The target was a bacterial SnoaL-like domain-containing protein.

Target sequence: MNTEQIAQRLVELCRQGEYEQAQVELYADDAVSIEPEGLPPEALGNVRGMDAIREKGRKFNEGIETMHGSSVSDPVVAGNWFSLSMRLDVTMKGRGRIDMSEICVYRVRDGKIVHEQFFYDVG

Starting nanobody, numbered sequentially along the chain: EVQLVESGGGLVQPGRSLTLSCAASGFDVDYVSSGWYRQAPGKQRELVAAISGSLTKYADSVKGRFTISRDNAKNSIYLQMNSLRPEDTALYYCAAFDFPSLQYYWGQGTQVTVSS

A model of the two together, with the target as the first chain:
Amino acid sequence: MNTEQIAQRLVELCRQGEYEQAQVELYADDAVSIEPEGLPPEALGNVRGMDAIREKGRKFNEGIETMHGSSVSDPVVAGNWFSLSMRLDVTMKGRGRIDMSEICVYRVRDGKIVHEQFFYDVG
Amino acid sequence: EVQLVESGGGLVQPGRSLTLSCAASGFDVDYVSSGWYRQAPGKQRELVAAISGSLTKYADSVKGRFTISRDNAKNSIYLQMNSLRPEDTALYYCAAFDFPSLQYYWGQGTQVTVSS
């Protein structure tokens, strides 16, 4: 698949809530995941490899008390890069209701996602 | 109410060991990133050790001597401090960071004094 096809497939799977399937289908085993600057050192949010990326997702999903809604934009594609926005309205266990929005940027190499990077206000 | 309560500090001789405990309430430690910070008089607060899922990180000055761990059943984070040195003297804080909510939680600190 080319970059446009990967971007459309990722958006399709995310809209269906199939985040784990998207990682299985579309990510390279050595992909990297980057969080915004300004996170505290103990966040350990920047990781390499699908084992660590899946662990981040597992921790997030296990913390969800109630999913109220989500939305995923159409992708914007340029060369081997694409971006999208994602909004998530959830109640997290012990933390109350969170309505968050982020921009997600991805790089494609050899038909697989090798880089994901998230942008949101850290405060 | 979210709380982090440190314990286990005290006065110890150089070369000895000490275990710090951080009991958490109001959230599950398995779902957050946790760390131990320290601040010596006149110094900036620095990260000593961090744990998030299976990942750990240590300050260079404590590698090989300190070990961070998490006990999900007791909802607690620990810092095992071996081969203590006078320069390890500081107020030690437990901290947690919740990724989805971007909330920071801090304990009140426990004093560790390493002196002859």
């Amino acid at each position: 698949m080319n970059t446009e096809q990967i971007a459309q497939r990722l958006v399709e799977l995310c809209r269906q809530g199939e985040y784990e399937q998207a990682q299985v289908e579309l990510y390279a085993d050595d992909a990297v995941s980057i969080e915004p600057e300004g996170l505290p050192p103990e966040a350990l949010g920047n990781v390499r490899g699908m084992d660590a990326i899946r662990e981040k997702g597992r921790k997030f999903n296990e913390g969800i008390e109630t999913m109220h809604g989500s939305s995923v934009s159409d992708p914007v594609v340029a060369g081997n890069w694409f971006s999208l926005s994602m909004r998530l309205d959830v109640t997290m266990k012990g933390r109350g209701r969170i309505d968050m929005s982020e921009i997600c940027v991805y790089r494609v190499r050899d038909g697989k996602i090798v880089h994901e990077q998230f942008f949101y206000d850290v405060g | 109410e979210v709380q982090l309560v440190e314990s286990g500090g005290g006065l110890v001789q150089p070369g000895r060991s000490l275990t710090l405990s951080c009991a958490a309430s109001g959230f599950d430690v398995d779902y957050v990133s946790s760390g131990w910070y320290r601040q010596a008089p006149g110094k900036q607060r620095e990260l000593v050790a961090a744990i998030s899922g299976s990942l750990t990180k240590y300050a260079d000055s404590v590698k090989g001597r300190f070990t961070i761990s998490r006990d999900n059943a007791k909802n607690s984070i620990y810092l095992q401090m071996n081969s203590l040195r006078p320069e390890d003297t500081a107020l030690y804080y437990c901290a947690a960071f919740d990724f989805p909510s971007l909330q920071y939680y801090w304990g009140q600190g426990t004093q560790v004094t390493v002196s002859s």

The structures here were computed rather than measured, so every effect on binding is a prediction too.

## Step 1: A95R

We begin at the base of the binder's CDR3, where A95R was a predicted gain. The alanine had only grazed target E42, whereas the arginine formed a salt bridge with it. Pairing those charges probably outweighed the packing that CDR3 lost against target E35, F60 and Y120. This variant became the working design.

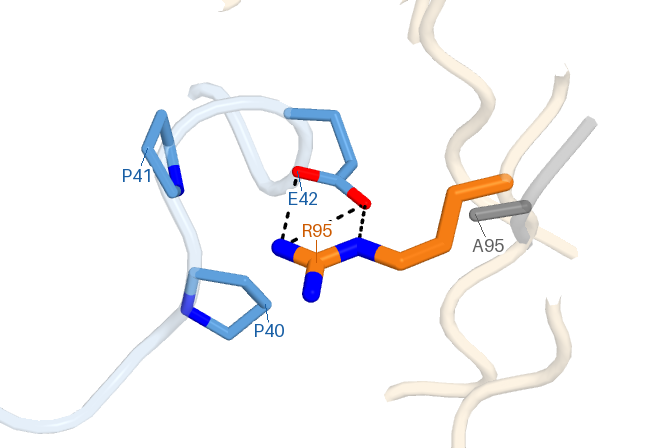
A95R near target P40, P41 and E42, with the old side chain gray, the new one orange and target residues blue. In every panel, a dashed line is a polar contact in that particular model; some don't hold up in repeat predictions, and the text doesn't count them.

## Step 2: S34R

In CDR1, S34R was predicted to be strongly deleterious. Like the serine, this arginine hardly met target E42, and it made no salt bridge. Some contacts even appeared elsewhere, so the interface did not explain the result. Perhaps the long side chain fitted poorly within the nanobody itself.

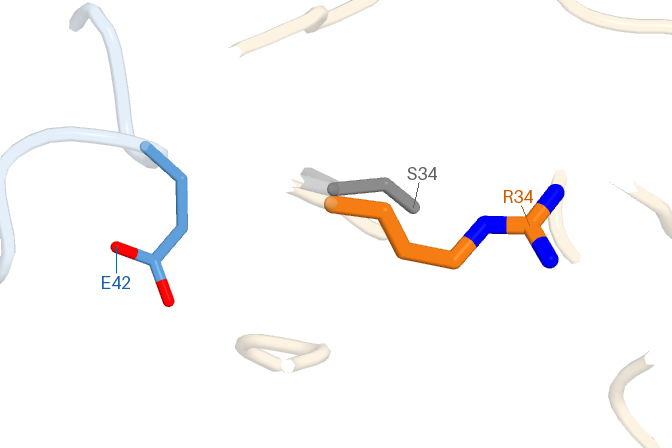
S34R beside target E42.

## Step 3: Y31D

The CDR1 substitution Y31D was expected to hurt binding. The tyrosine had rested against target K93, with a backbone hydrogen bond to target R95, while the aspartate held no lasting contact. Those basic neighbors might seem to invite an acid, but the ring's broad surface apparently served better.

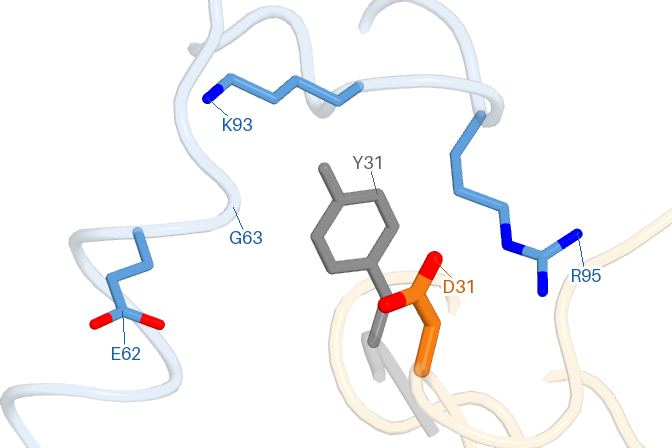
Y31D with target E62, G63, K93 and R95.

## Step 4: S33T

With S33T, also in CDR1, the nanobody was predicted to bind much more weakly. Serine had nestled against target E42 and A43, and threonine kept only A43. Threonine adds just a methyl group, which suggested very little spare room here.

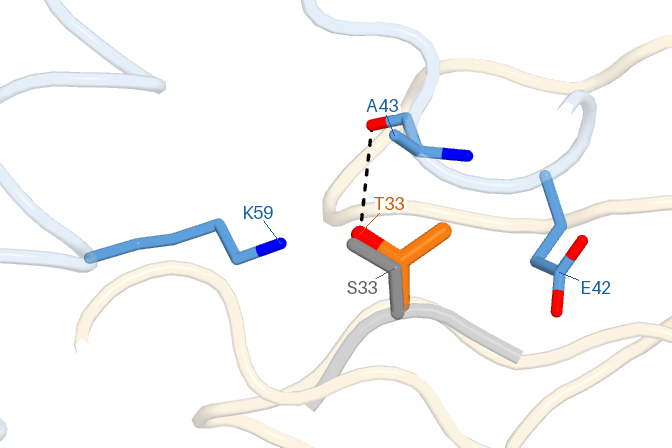
S33T alongside target E42, A43 and K59.

## Step 5: P100W

In CDR3, P100W brought a predicted loss. Proline had touched target M92 and R95; tryptophan kept both and also reached F60, I98 and M100. The added packing could not explain a loss, but proline's rigid ring may have been holding the loop in a useful shape.

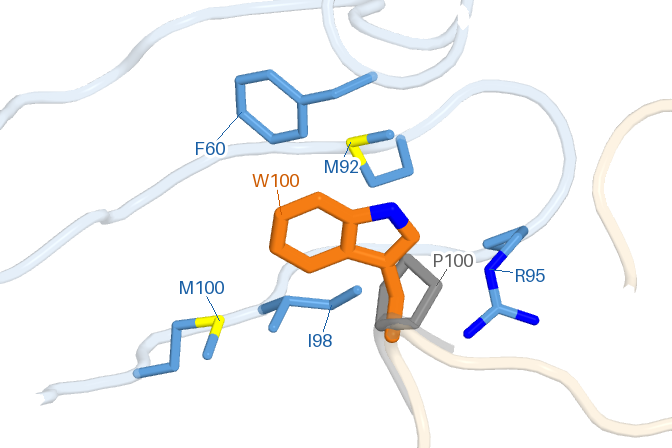
P100W among target F60, M92, R95, I98 and M100.

## Step 6: G35L

At the end of CDR1, G35L was expected to hurt badly. Glycine had sat at the fringe of target E42, and the leucine variant could not be placed reliably on the target. That left no new contacts to read, though crowding was a plausible cause.

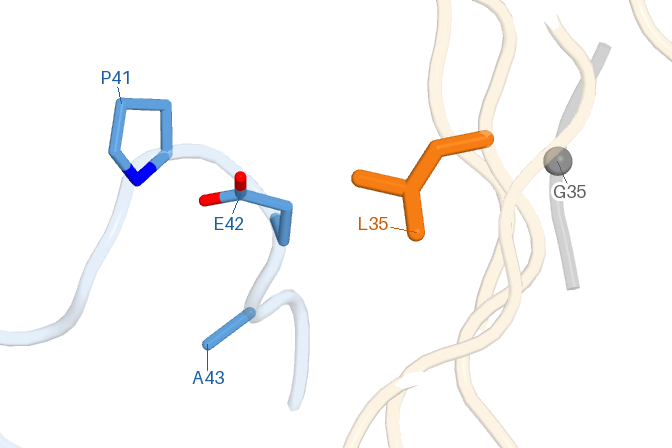
G35L near target P41, E42 and A43.

## Step 7: D30E

The CDR1 substitution D30E was predicted to be beneficial. Both acids lay near target E62, so the like-charge pairing remained. Elsewhere, binder L55 gained packing against target E55, and binder P100 against target I98. The longer side chain may have let the loops settle differently, but the link was indirect. D30E joined A95R in the working design.

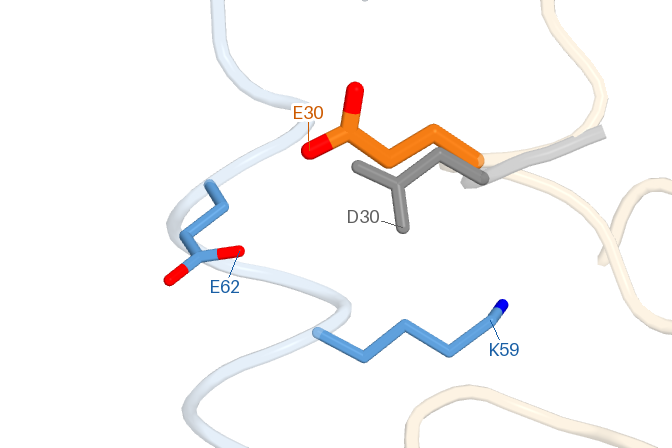
D30E with target K59 and E62.

## Step 8: S101T

S101T, in CDR3, was predicted to be neutral. Serine had skimmed target I98, while threonine leaned on target R95. Meanwhile, binder Y31 lost its backbone hydrogen bond to that arginine, and binder P100 parted from target I98. The changes seemed to cancel, and the working design kept serine.

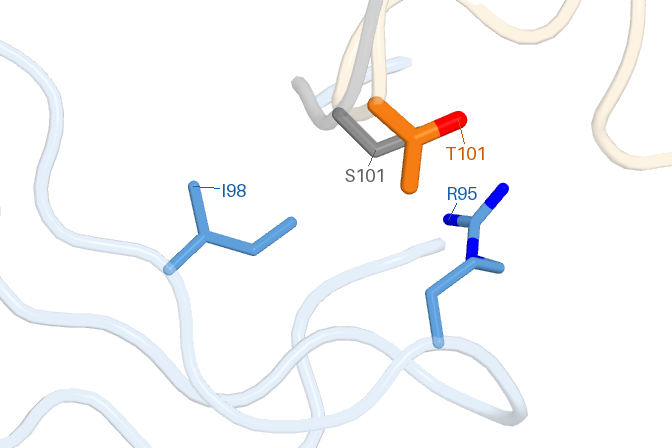
S101T beside target R95 and I98.

## Step 9: S52G

In CDR2, S52G produced a large predicted loss. Serine had lain against target L44, whereas glycine scarcely reached L44 or K59. Binder S54 and L55 also lost contacts with target E55. Removing the side chain may have loosened CDR2, and new hydrogen bonds from binder S33 to the target backbone evidently did not compensate.

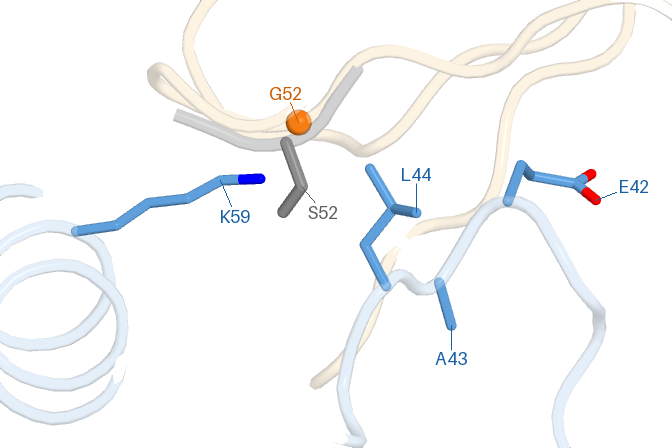
S52G with target E42, A43, L44 and K59.

## Step 10: V32A

Back in CDR1, V32A was predicted to be highly deleterious. Valine had made only glancing contact with target K59, and the alanine variant gave no trustworthy model of the complex. With so little direct contact at stake, the valine may have mattered as internal support for the loop.

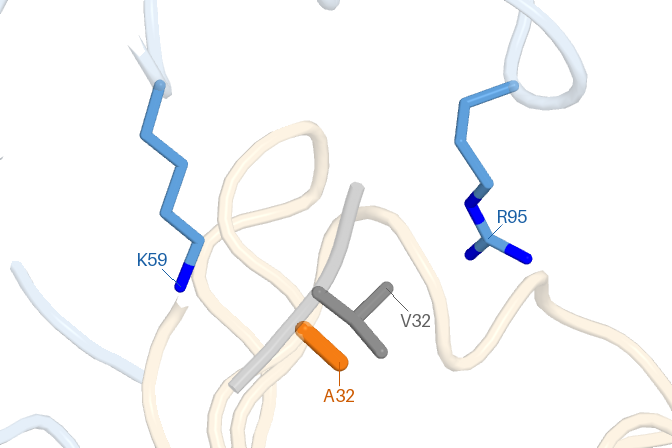
V32A near target K59 and R95.

## Step 11: S33R

The CDR1 substitution S33R was expected to hurt severely. Serine had fitted against target E42 and A43, but with arginine no dependable binding arrangement emerged. Taken with the threonine result, this suggested that small size mattered more here than a charge complementary to target E42.

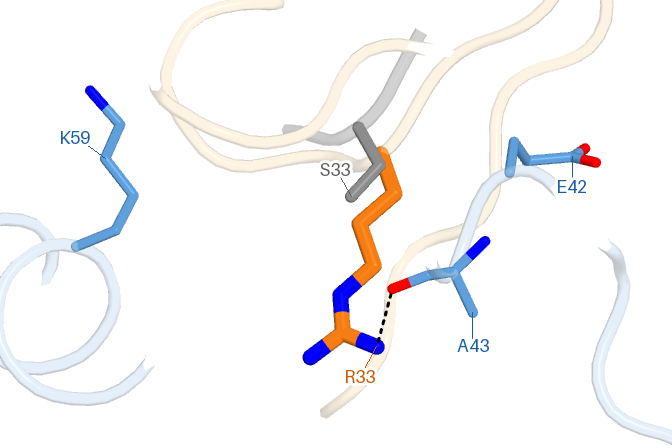
S33R alongside target E42, A43 and K59.

## Step 12: S52Q

With S52Q in CDR2, the design was predicted to bind far more weakly. Glutamine kept serine's packing against target L44 and added a hydrogen bond to its backbone. However, binder Y31 lost its hold on target G63, K93 and R95. Accommodating the longer side chain may have displaced CDR1.

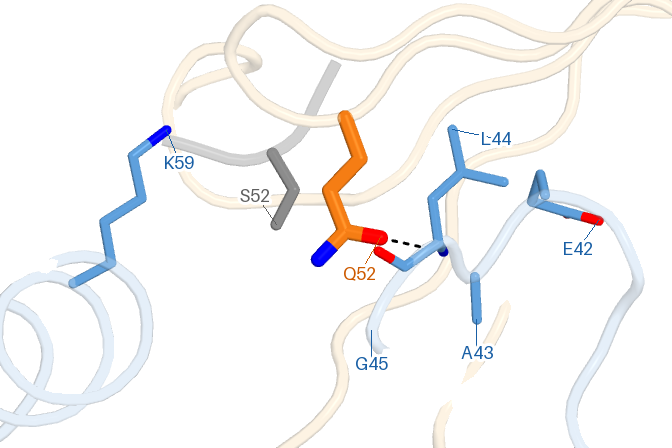
S52Q among target E42, A43, L44, G45 and K59.

## Step 13: G35N

G35N, in CDR1, came out as a large predicted loss. Glycine had been just within reach of target E42, and the asparagine variant's placement was too uncertain to interpret. A polar side chain had now fared like a hydrophobic one, pointing to a need for glycine's small size or backbone freedom.

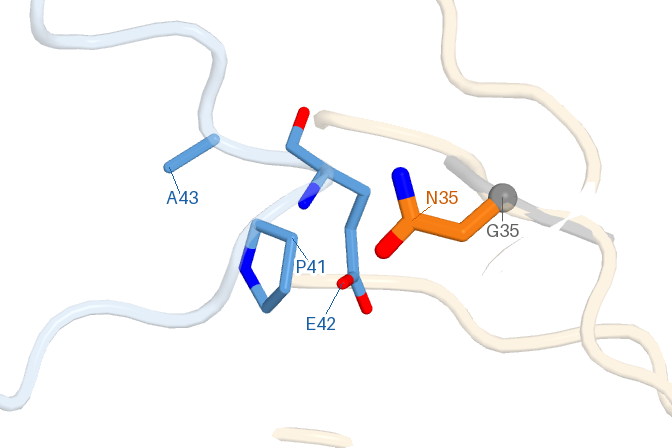
G35N laid onto the earlier design's pose, with target P41, E42 and A43.

## Step 14: G53W

The CDR2 substitution G53W was predicted to be deleterious. Glycine had only brushed target E55 and K59, while tryptophan covered both, along with K56. But binder L55 came away from target A52 and E55, and binder F99 from target F60. The bulky ring seemed to win its contacts at the expense of more useful ones.

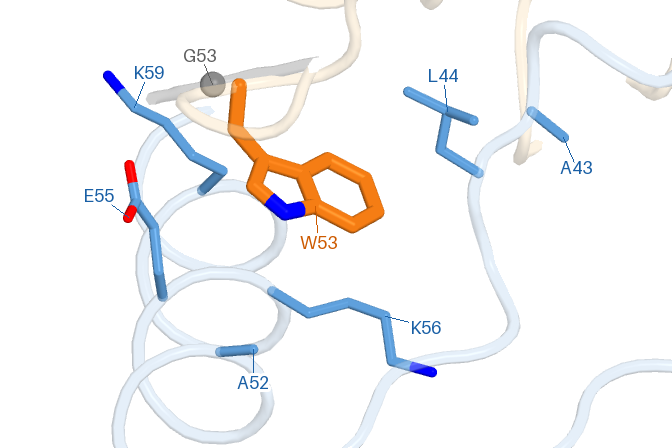
G53W with target A43, L44, A52, E55, K56 and K59.

## Step 15: Y104R

In CDR3, Y104R was expected to help. The tyrosine had no stable target contact in the working design, whereas arginine hydrogen-bonded to the backbone of target G38. A long, flexible donor suits a loop carbonyl, and this probably outweighed the packing lost between binder S33 and target E42. The substitution was carried forward.

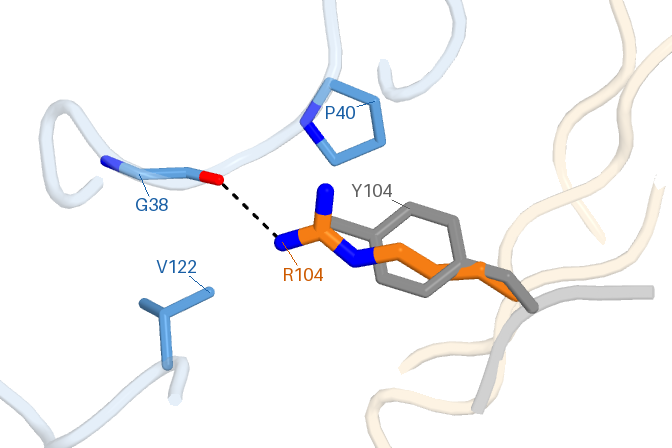
Y104R near target G38, P40 and V122.

## Step 16: S52A

A large predicted loss followed S52A in CDR2. Alanine still met target L44 as serine had, but binder Y31 lost a backbone hydrogen bond to target K59, and binder S54 its packing against target E55. With glycine and glutamine also disfavored, the position appeared to need both serine's compact size and its hydroxyl.

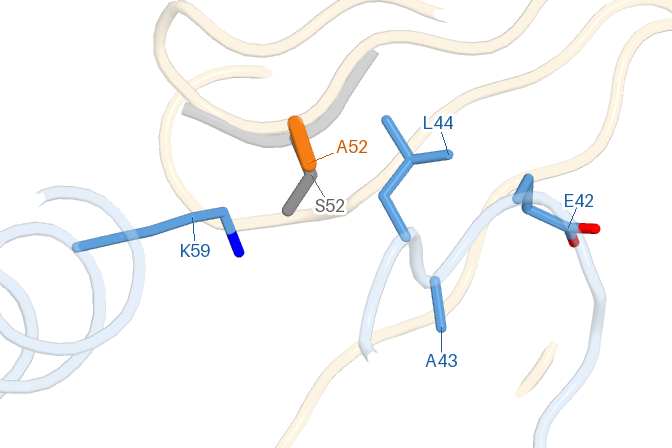
S52A beside target E42, A43, L44 and K59.

## Step 17: P100Q

P100Q, in CDR3, was predicted to be strongly deleterious. Proline had sat against the hydrophobic target residues F60, M92, I98 and M100. Glutamine hydrogen-bonded to the backbone of target K59 and F60 but gave up I98 and M100, while binder Y31 lost its contacts with target K59, G63 and K93. As with tryptophan, the loop may have missed proline's rigidity, and a polar amide probably suited this patch less well still.

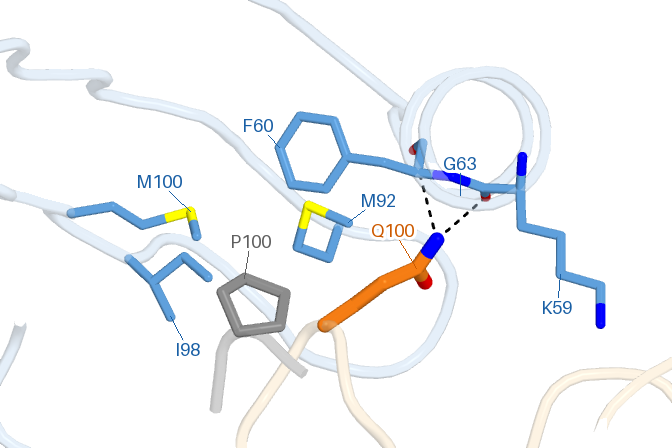
P100Q among target K59, F60, G63, M92, I98 and M100.

## What the predictions favored

The best design of the series combined A95R, D30E and Y104R. It was predicted to bind far more tightly than the start, with a confidently modeled interface.

Final sequence: EVQLVESGGGLVQPGRSLTLSCAASGFDVEYVSSGWYRQAPGKQRELVAAISGSLTKYADSVKGRFTISRDNAKNSIYLQMNSLRPEDTALYYCRAFDFPSLQRYWGQGTQVTVSS

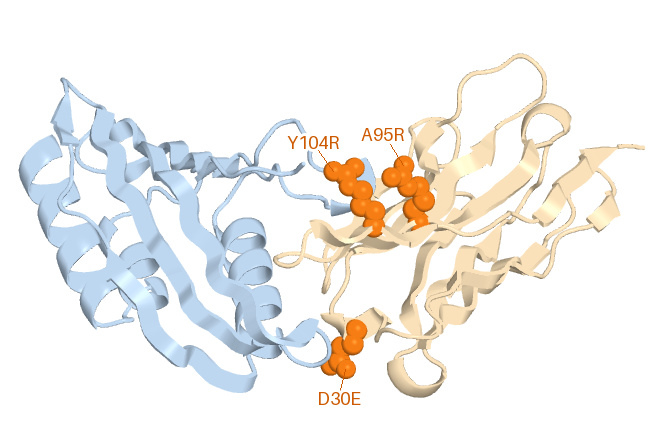
The whole final complex, with the target pale blue, the binder pale orange and the side chains that differ from the start as orange spheres.

So what did this target want? First, the predictions favored a close fit around its stretch from G38 to L44. Binder Y37 hydrogen-bonded to target E42, binder F97 covered target L39, P40 and A43, and binder L47, A50 and K57 added packing. Arginine was preferred at binder position 104, where it reached the backbone of target G38, and at 95, where it paired with target E42 on introduction, although that bridge was not among the final contacts.

Second, the target's hydrophobic surface was met by nonpolar CDR3 residues: binder F99 against target F60, M100 and Y120, binder P100 against the patch around target M92, and binder L102 against target V122. Beside them, the acidic binder D98 paired with target R95. Along the target's helix, binder S54 and L55 held target E55, and the aromatic binder Y31 spanned from target G63 to K93 in a nearby loop. Glutamate was preferred to aspartate at binder position 30, for reasons the contacts left unclear.

Third, the predictions favored keeping the binder's small residues: serine at 33, 34 and 52, and glycine at 35 and 53. The changes to avoid were adding bulk at those positions, trimming binder V32 or S52, putting aspartate at 31, and replacing P100, even when the new side chain made more contacts of its own.